# Mutating a minibinder against a PilZ domain-containing protein

A cysteine lay on a strand of the target, a PilZ domain-containing protein from Acidobacteriota, in a site that mixed nonpolar, polar and charged side chains.

Target sequence: MLVGNVILMGDRTSNDDSRGMSVRDRRFCIRYPFASDAVVLDLETGSRTEGVTSDLSMGGIFVCTSKPLPSNTRVRITLTRKDQKLDGLGMVRIVKPRIGMGIEFLDLEQPHYGVLRRWIEQLGKSR

The starting design was a helical minibinder of 87 residues: MSLVEKLREKLRERTPDEEQRAYADAYIDAYGDGGNEDDSYLKKMIKLAEKNKDDLIEAVEEYYDDPEQVYEFLDFIEVLTEYAESQ

Computed backbone of the complex, before any changes:
């Protein structure tokens, strides 16, 4: 019993998070090489940039482009590969000037969330 | 020899150890997916890499605070830029 540590800030969640999240955490943390066309629309300014993706996870995507948007920009992102489309809301989290930007998915439209899950499942299979 | 095969050959020359190059090989596979597209993603990435080589070098120094799998993306980009320069 850790009596002196009864109050833990920020991360004292139940074991249910640990049990269920450990497998899902690996899937959410794992980034897979993934190529698609990407169109990213800055929702504040209406600016658009286009690129090709490099990595995909359940939580986000990296878009390679010479014209990344600024960090903390809310965006609409559209990924297109082989007649499949993933469309939704994101937030630019990491910017590498002239190379690209990492975008966290905030909300995917329901049909496209299924596409994301299927892509990740296929990428996770051994080659 | 196909574009994919040329890039893999350059990657093997650059990073002879199979385990160390595995993620860069996976990027070549992902971009060279021969489904219905004939190297279109590779060509787009080569064009971006060719245009942005100096920026890529600067990005590597900043991005690799976490050296693990990020270095494999760099190896992929370096192979693309070397290929583009040889054309």
């Amino acid at each position: 019993m850790l009596v002196g540590n009864v109050i833990l800030m920020g991360d004292r969640t139940s074991n249910d998070d640990s049990r269920g999240m450990s497998v899902r955490d690996r899937r959410f943390c794992i980034r897979y090489p993934f190529a698609s066309d990407a169109v990213v629309l800055d929702l504040e300014t209406g600016s658009r940039t286009e690129g090709v993706t490099s990595d995909l996870s359940m939580g986000g995507i990296f878009v390679c482009t010479s014209k990344p948007l600024p960090s903390n920009t809310r965006v609409r992102i559209t990924l297109t590969r082989k007649d499949q489309k993933l469309d939704g809301l994101g937030m630019v989290r990491i910017v590498k000037p002239r190379i690209g930007m990492g975008i966290e998915f905030l909300d995917l439209e329901q049909p496209h969330y299924g596409v994301l899950r299927r892509w990740i499942e296929q990428l996770g299979k051994s080659r | 020899m196909s574009l994919v095969e040329k890039l893999r050959e350059k990657l093997r020359e650059r990073t002879p150890d199979e385990e160390q190059r595995a993620y860069a090989d996976a990027y070549i596979d992902a971009y060279g997916d021969g489904g219905n597209e004939d190297d279109s993603y590779l060509k787009k990435m080569i064009k971006l890499a060719e245009k942005n080589k100096d920026d890529l070098i600067e990005a590597v120094e900043e991005y690799y605070d976490d050296p693990e799998q990020v270095y494999e993306f760099l190896d992929f980009i370096e192979v693309l830029t070397e290929y583009a320069e040889s054309q």

Every structure below, and every gain, loss or neutral effect, was computed rather than measured. Residues belong to the binder unless labelled as the target's.

## D33E

Set against the starting design, the D33E mutant was indistinguishable in predicted binding. On helix 2, D33 had formed salt bridges with target R81 and K82. The longer glutamate kept only the first as the pose shifted, suggesting that the second added little. The starting design remained the current lead.

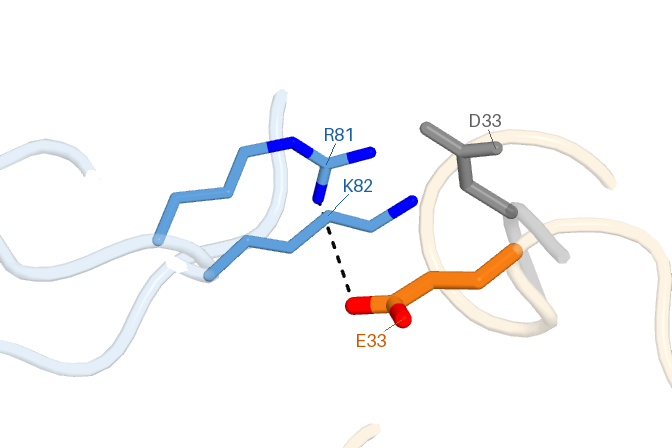
D33E, with the old side chain in gray, the new one in orange, and target R81 and K82 in blue. Each close-up shows one of several predicted models, with close polar atoms joined by dashes; the text goes by what most predictions agree on, which may be fewer bonds.

## Y63M

The verdict on Y63M was that predicted binding was unaffected. This helix 3 tyrosine had hydrogen-bonded to target R31 and rested against target K96. Methionine, lacking the hydroxyl, met target F62 in a shifted pose, perhaps an even trade. It was not kept.

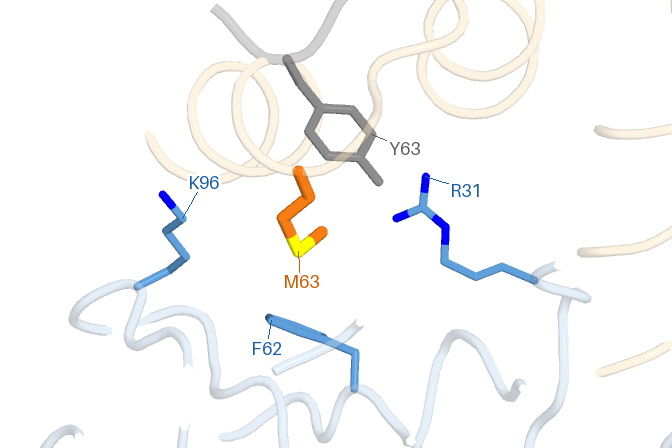
Y63M with target R31, F62 and K96, the old binder laid onto the new pose.

## F73K

Bearing F73K, the binder was predicted to bind more strongly. On helix 4, F73 had packed against target S54 and C64, whereas lysine formed a salt bridge with target D55. The pose moved, Y41 gained hydrogen bonds to the side chain and backbone of target D37, and L48 reached target I99. The benefit may have come from the charge pair, the repositioning or both. This mutant became the current lead.

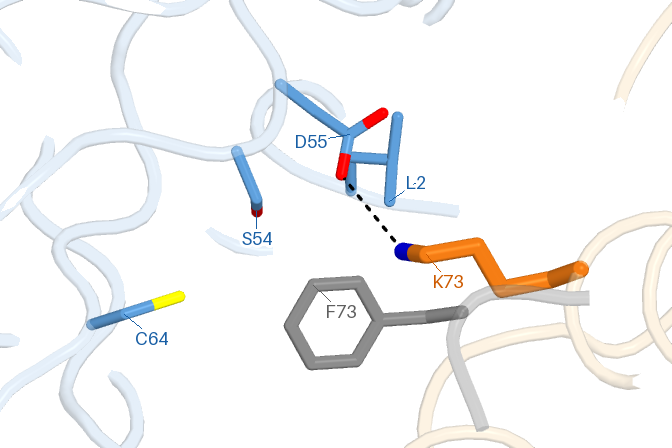
F73K with target L2, S54, D55 and C64.

## D33S

Compared with the current lead, D33S showed about the same computed binding. D33 now only grazed target R81 and K82, and serine made a hydrogen bond to that arginine. A negative charge therefore seemed dispensable here. The lead was unchanged.

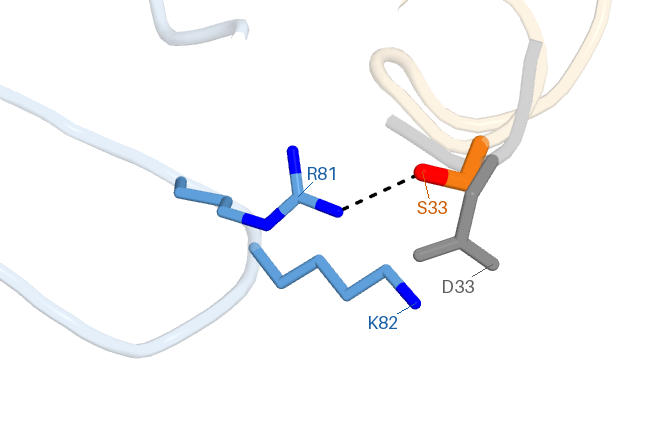
D33S with target R81 and K82.

## A30F

For A30F, the result was poorer predicted binding. The helix 2 alanine had sat against target P33. Phenylalanine kept that contact, reached target R81 and L123, and hydrogen-bonded through its backbone to the arginine. Elsewhere, Y64 met target D55, and Q69 bonded to the backbone of target R31. These added contacts did not explain the loss, though the ring may have been too bulky. Alanine stayed.

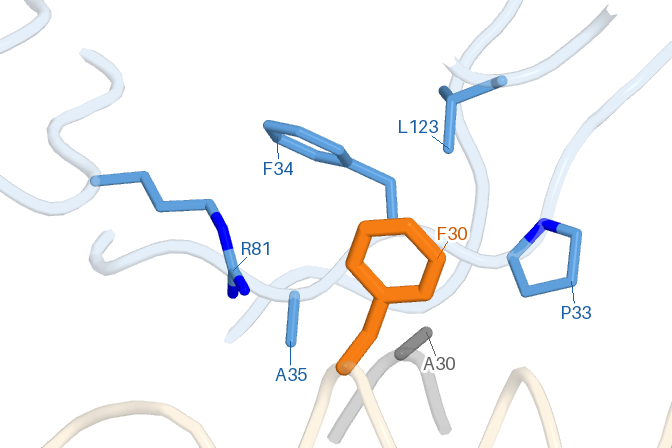
A30F with target P33, F34, A35, R81 and L123.

## Q69F

With Q69F, the binder was expected to bind with unchanged strength. The helix 4 glutamine had only brushed target R31. Although the pose shifted, phenylalanine merely skimmed target R31 and D55, apparently finding little surface to cover. It was set aside.

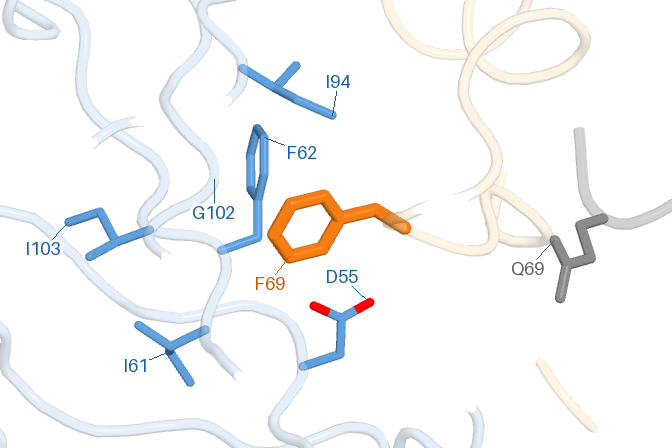
Q69F with target D55, I61, F62, I94, G102 and I103, the old binder laid onto the new pose.

## L48F and L56A

Set against the current lead, the mutant carrying L48F and L56A was superior in predicted binding. Both leucines of helix 3 had touched target I99, and L48 also target C64. F48 kept both partners and added target T65, while A56 nearly lost contact. In the shifted pose, Y27 replaced Y31 against target S54, and Y41 lost its hydrogen bonds to target D37.

A broad ring plausibly covered the patch around the cysteine better, but the two mutations were not tested apart. Both were carried forward.

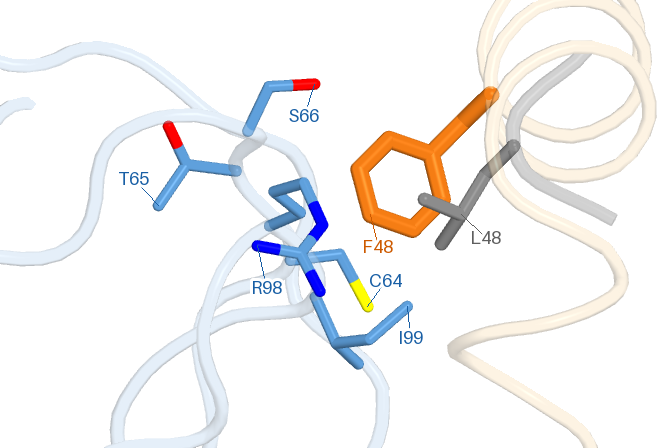
L48F with target C64, T65, S66, R98 and I99.

## F48I

The verdict on F48I was far poorer predicted binding. The ring had lain across target C64, T65 and I99, and with isoleucine the binder could not be placed reliably. Leucine had been tolerated earlier, so isoleucine's branch near the backbone may have mattered as well as the lost ring. F48 stayed.

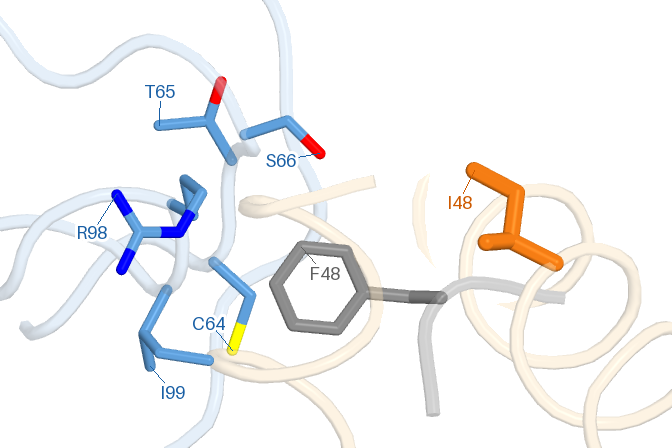
F48I laid onto the earlier design's pose, with target C64, T65, S66, R98 and I99.

## Y31F, D33E, Y41L and A56L

Bearing Y31F, D33E, Y41L and A56L, the binder was predicted to bind more strongly. On helix 2, F31 stayed against target A35, exchanged target V52 for S54, and gave up tyrosine's hydrogen bond to the backbone of target T53. E33 preserved the salt bridge to target R81. On helix 3, L41 kept target A35 and S36 and added target D37, while L56 restored packing against target I99.

Better nonpolar packing was a possible reason, but no single mutation could be credited. All four entered the current lead.

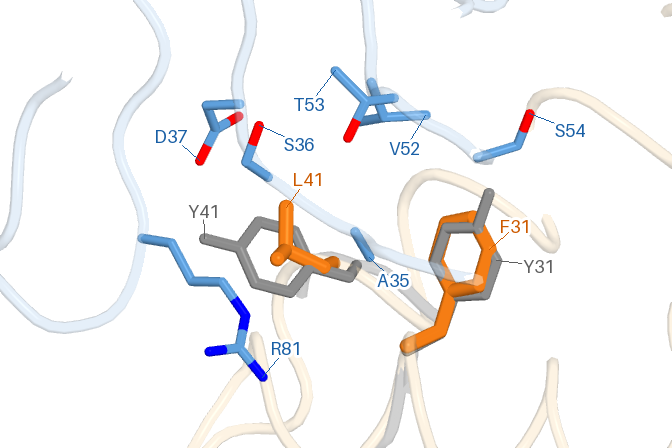
Y41L and Y31F with target A35, S36, D37, V52, T53, S54 and R81.

## Y27H, L56I, A59Y and Y63V

Against the current lead, the combination of Y27H, L56I, A59Y and Y63V was far inferior in modelled binding. No dependable pose emerged. On helix 2, Y27 had packed against target P33, S54 and D55 and hydrogen-bonded to the last. L56 had contacted target I99, which A59 only grazed, and Y63 had leaned on target K96. Losing the well-connected Y27 was one possible cause among the four. None was kept.

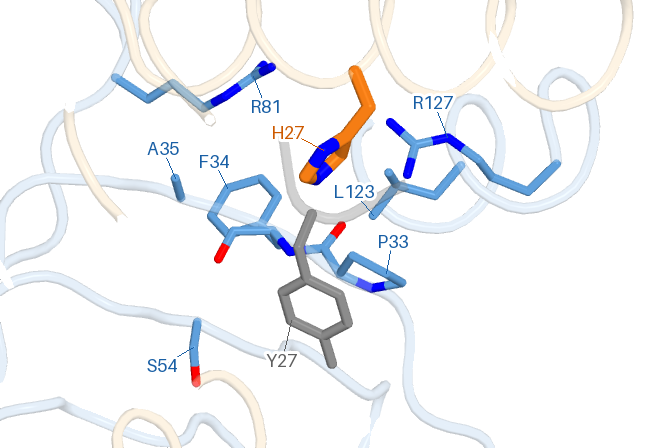
Y27H laid onto the earlier design's pose, with target P33, F34, A35, S54, R81, L123 and R127.

## F48V

For F48V, the result was much poorer predicted binding. Valine lost the ring's contacts with target C64, T65 and I99 and made no lasting ones of its own. The binder shifted, bringing N52, A59 and Y63 against target I99, K96 and I94, respectively, without making up the loss. As with isoleucine, a compact, β-branched side chain seemed unable to span the patch. The lead kept F48.

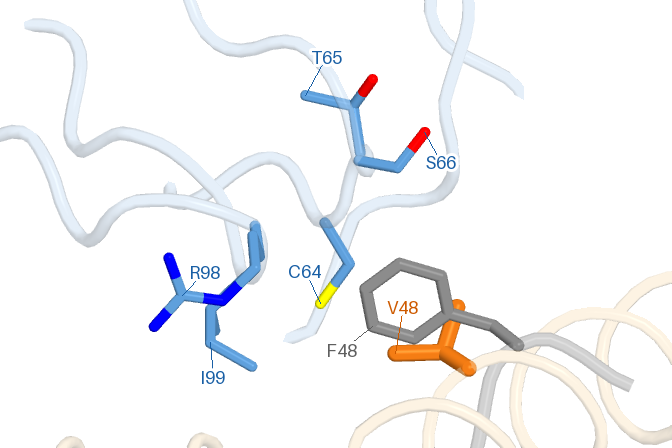
F48V with target C64, T65, S66, R98 and I99.

## Y27V, E33Q, L41R and N52H

With Y27V, E33Q, L41R and N52H, the binder was expected to bind far less strongly. Its placement was uncertain, so only the old contacts offered clues. Y27V removed the ring and hydroxyl beside target D55, and E33Q removed the charge paired with target R81. L41R put a long, charged side chain where leucine had met target A35, S36 and D37. N52, on helix 3, had scarcely reached target S66 and R98. The effects could not be separated, and the lead stood.

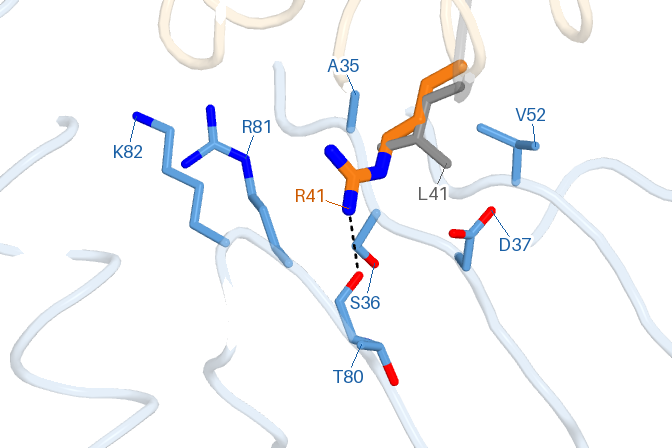
L41R with target A35, S36, D37, V52, T80, R81 and K82.

## A30D, E33D, K44M and F48V

Compared with the current lead, the mutant carrying A30D, E33D, K44M and F48V was far inferior in predicted binding. It gave no trustworthy pose. A30D put a charge where alanine had met target P33, and E33D shortened the partner of target R81. On helix 3, K44M removed a lysine that had paired with target D37 and packed against target V52. F48V had been very damaging alone and might have sufficed, leaving the other effects unknown. All were discarded.

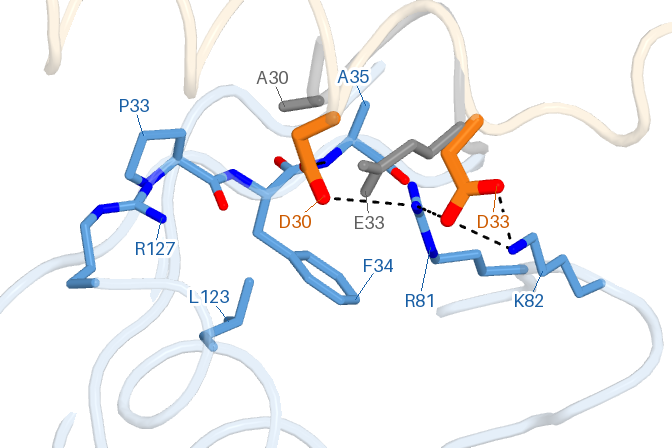
A30D and E33D laid onto the earlier design's pose, with target P33, F34, A35, R81, K82, L123 and R127.

## Y64L

The verdict on Y64L was no real change in computed binding. This loop tyrosine had no persistent contact, and leucine just brushed target R31. A shift in pose brought Y23, A26 and A30 against target R127, P33 and F34, respectively, without evident benefit. Y64 was retained.

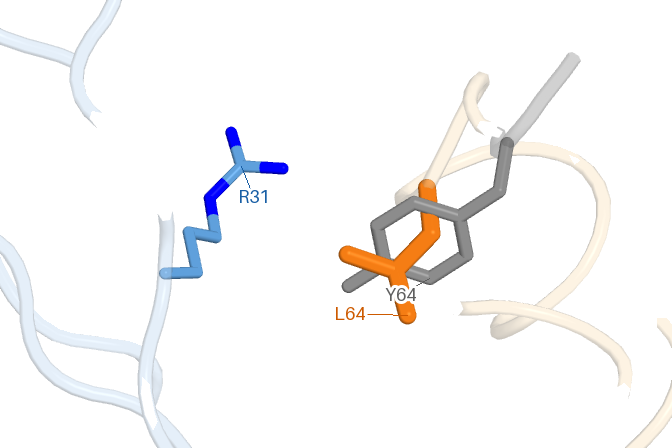
Y64L with target R31, the old binder laid onto the new pose.

## E13K

Bearing E13K, the binder was predicted to bind about as strongly as before. Neither side chain at this helix 1 position engaged the target steadily, which probably made the charge reversal harmless. It was not adopted.

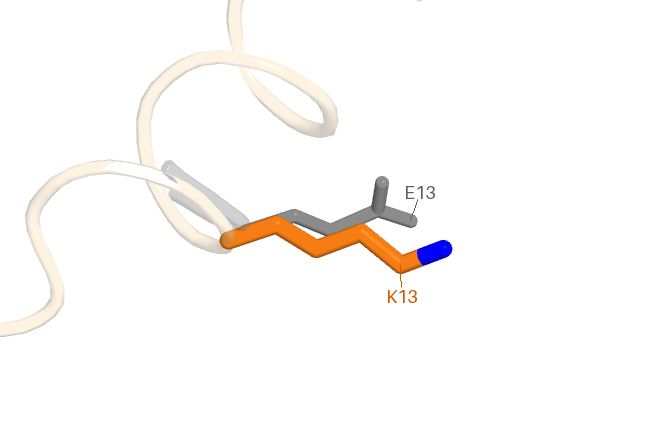
E13K, with no target residue close enough to draw.

## K6E

Set against the current lead, K6E was indistinguishable in modelled binding. This opposite reversal also lay on helix 1, and neither lysine nor glutamate held a partner on the target. K6 stayed.

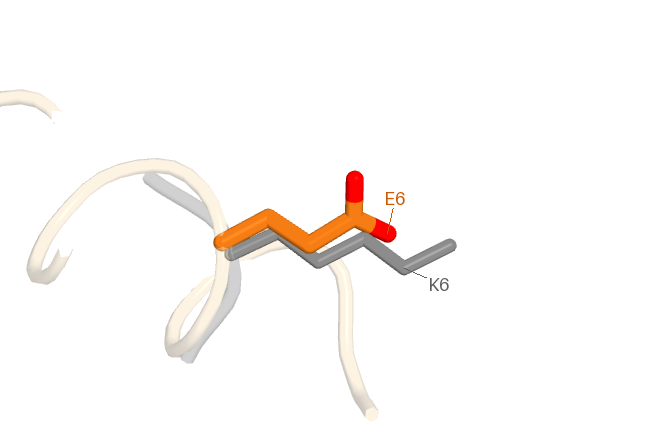
K6E, with no target residue near enough to show.

## D75Y

For D75Y, predicted binding was unaffected. Neither aspartate nor tyrosine made lasting contact from this helix 4 position, so the ring presumably had no target surface to bury. The lead was unchanged.

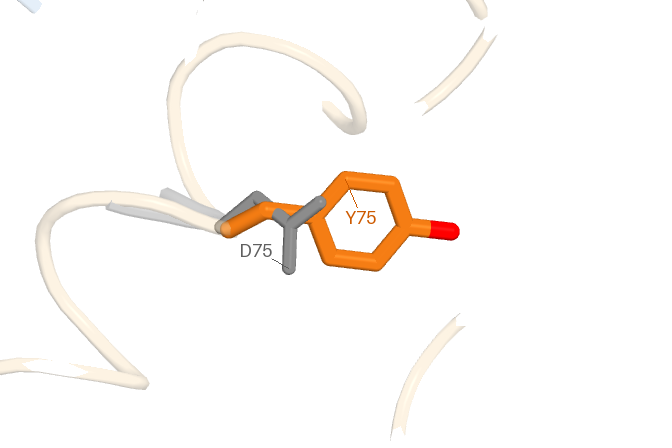
D75Y, with no target residue within drawing range.

## The final design

The best design carried Y31F, D33E, Y41L, L48F and F73K, with position 56 back to leucine. Its predicted binding was far better than that of the starting design, and its interface was modelled with confidence.

Final sequence: MSLVEKLREKLRERTPDEEQRAYADAYIDAFGEGGNEDDSLLKKMIKFAEKNKDDLIEAVEEYYDDPEQVYEKLDFIEVLTEYAESQ

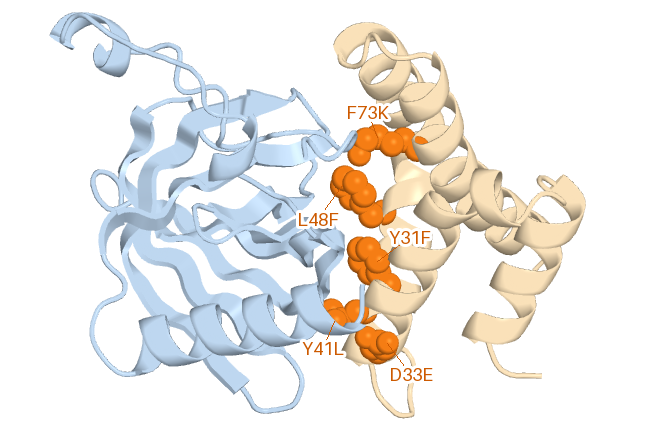
The whole final complex, with the target pale blue, the binder pale orange, and side chains that differ from the start as orange spheres.

## What this target wants from a binder

The predictions favored a largely nonpolar face built from helices 2 and 3. The clearest preference was for phenylalanine at 48, covering target C64, T65 and I99, alongside M45 on the cysteine and L56 on the isoleucine. A second patch, around target P33, A35 and S54, took aromatic rings at 27 and 31, a small alanine at 30 and leucine at 41, although 27, 31 and 41 were only mutated in groups.

Complementary charges accompanied this packing: binder E33, K44 and D55 paired with target R81, D37 and R98, respectively, though serine had also served at 33. Lysine was favored over phenylalanine at 73, even though its salt bridge was not among the final contacts.

The predictions argued against isoleucine or valine at 48 and a bulky ring at 30, and offered no reward for mutations at positions such as 6, 13 and 75 that lay away from the target.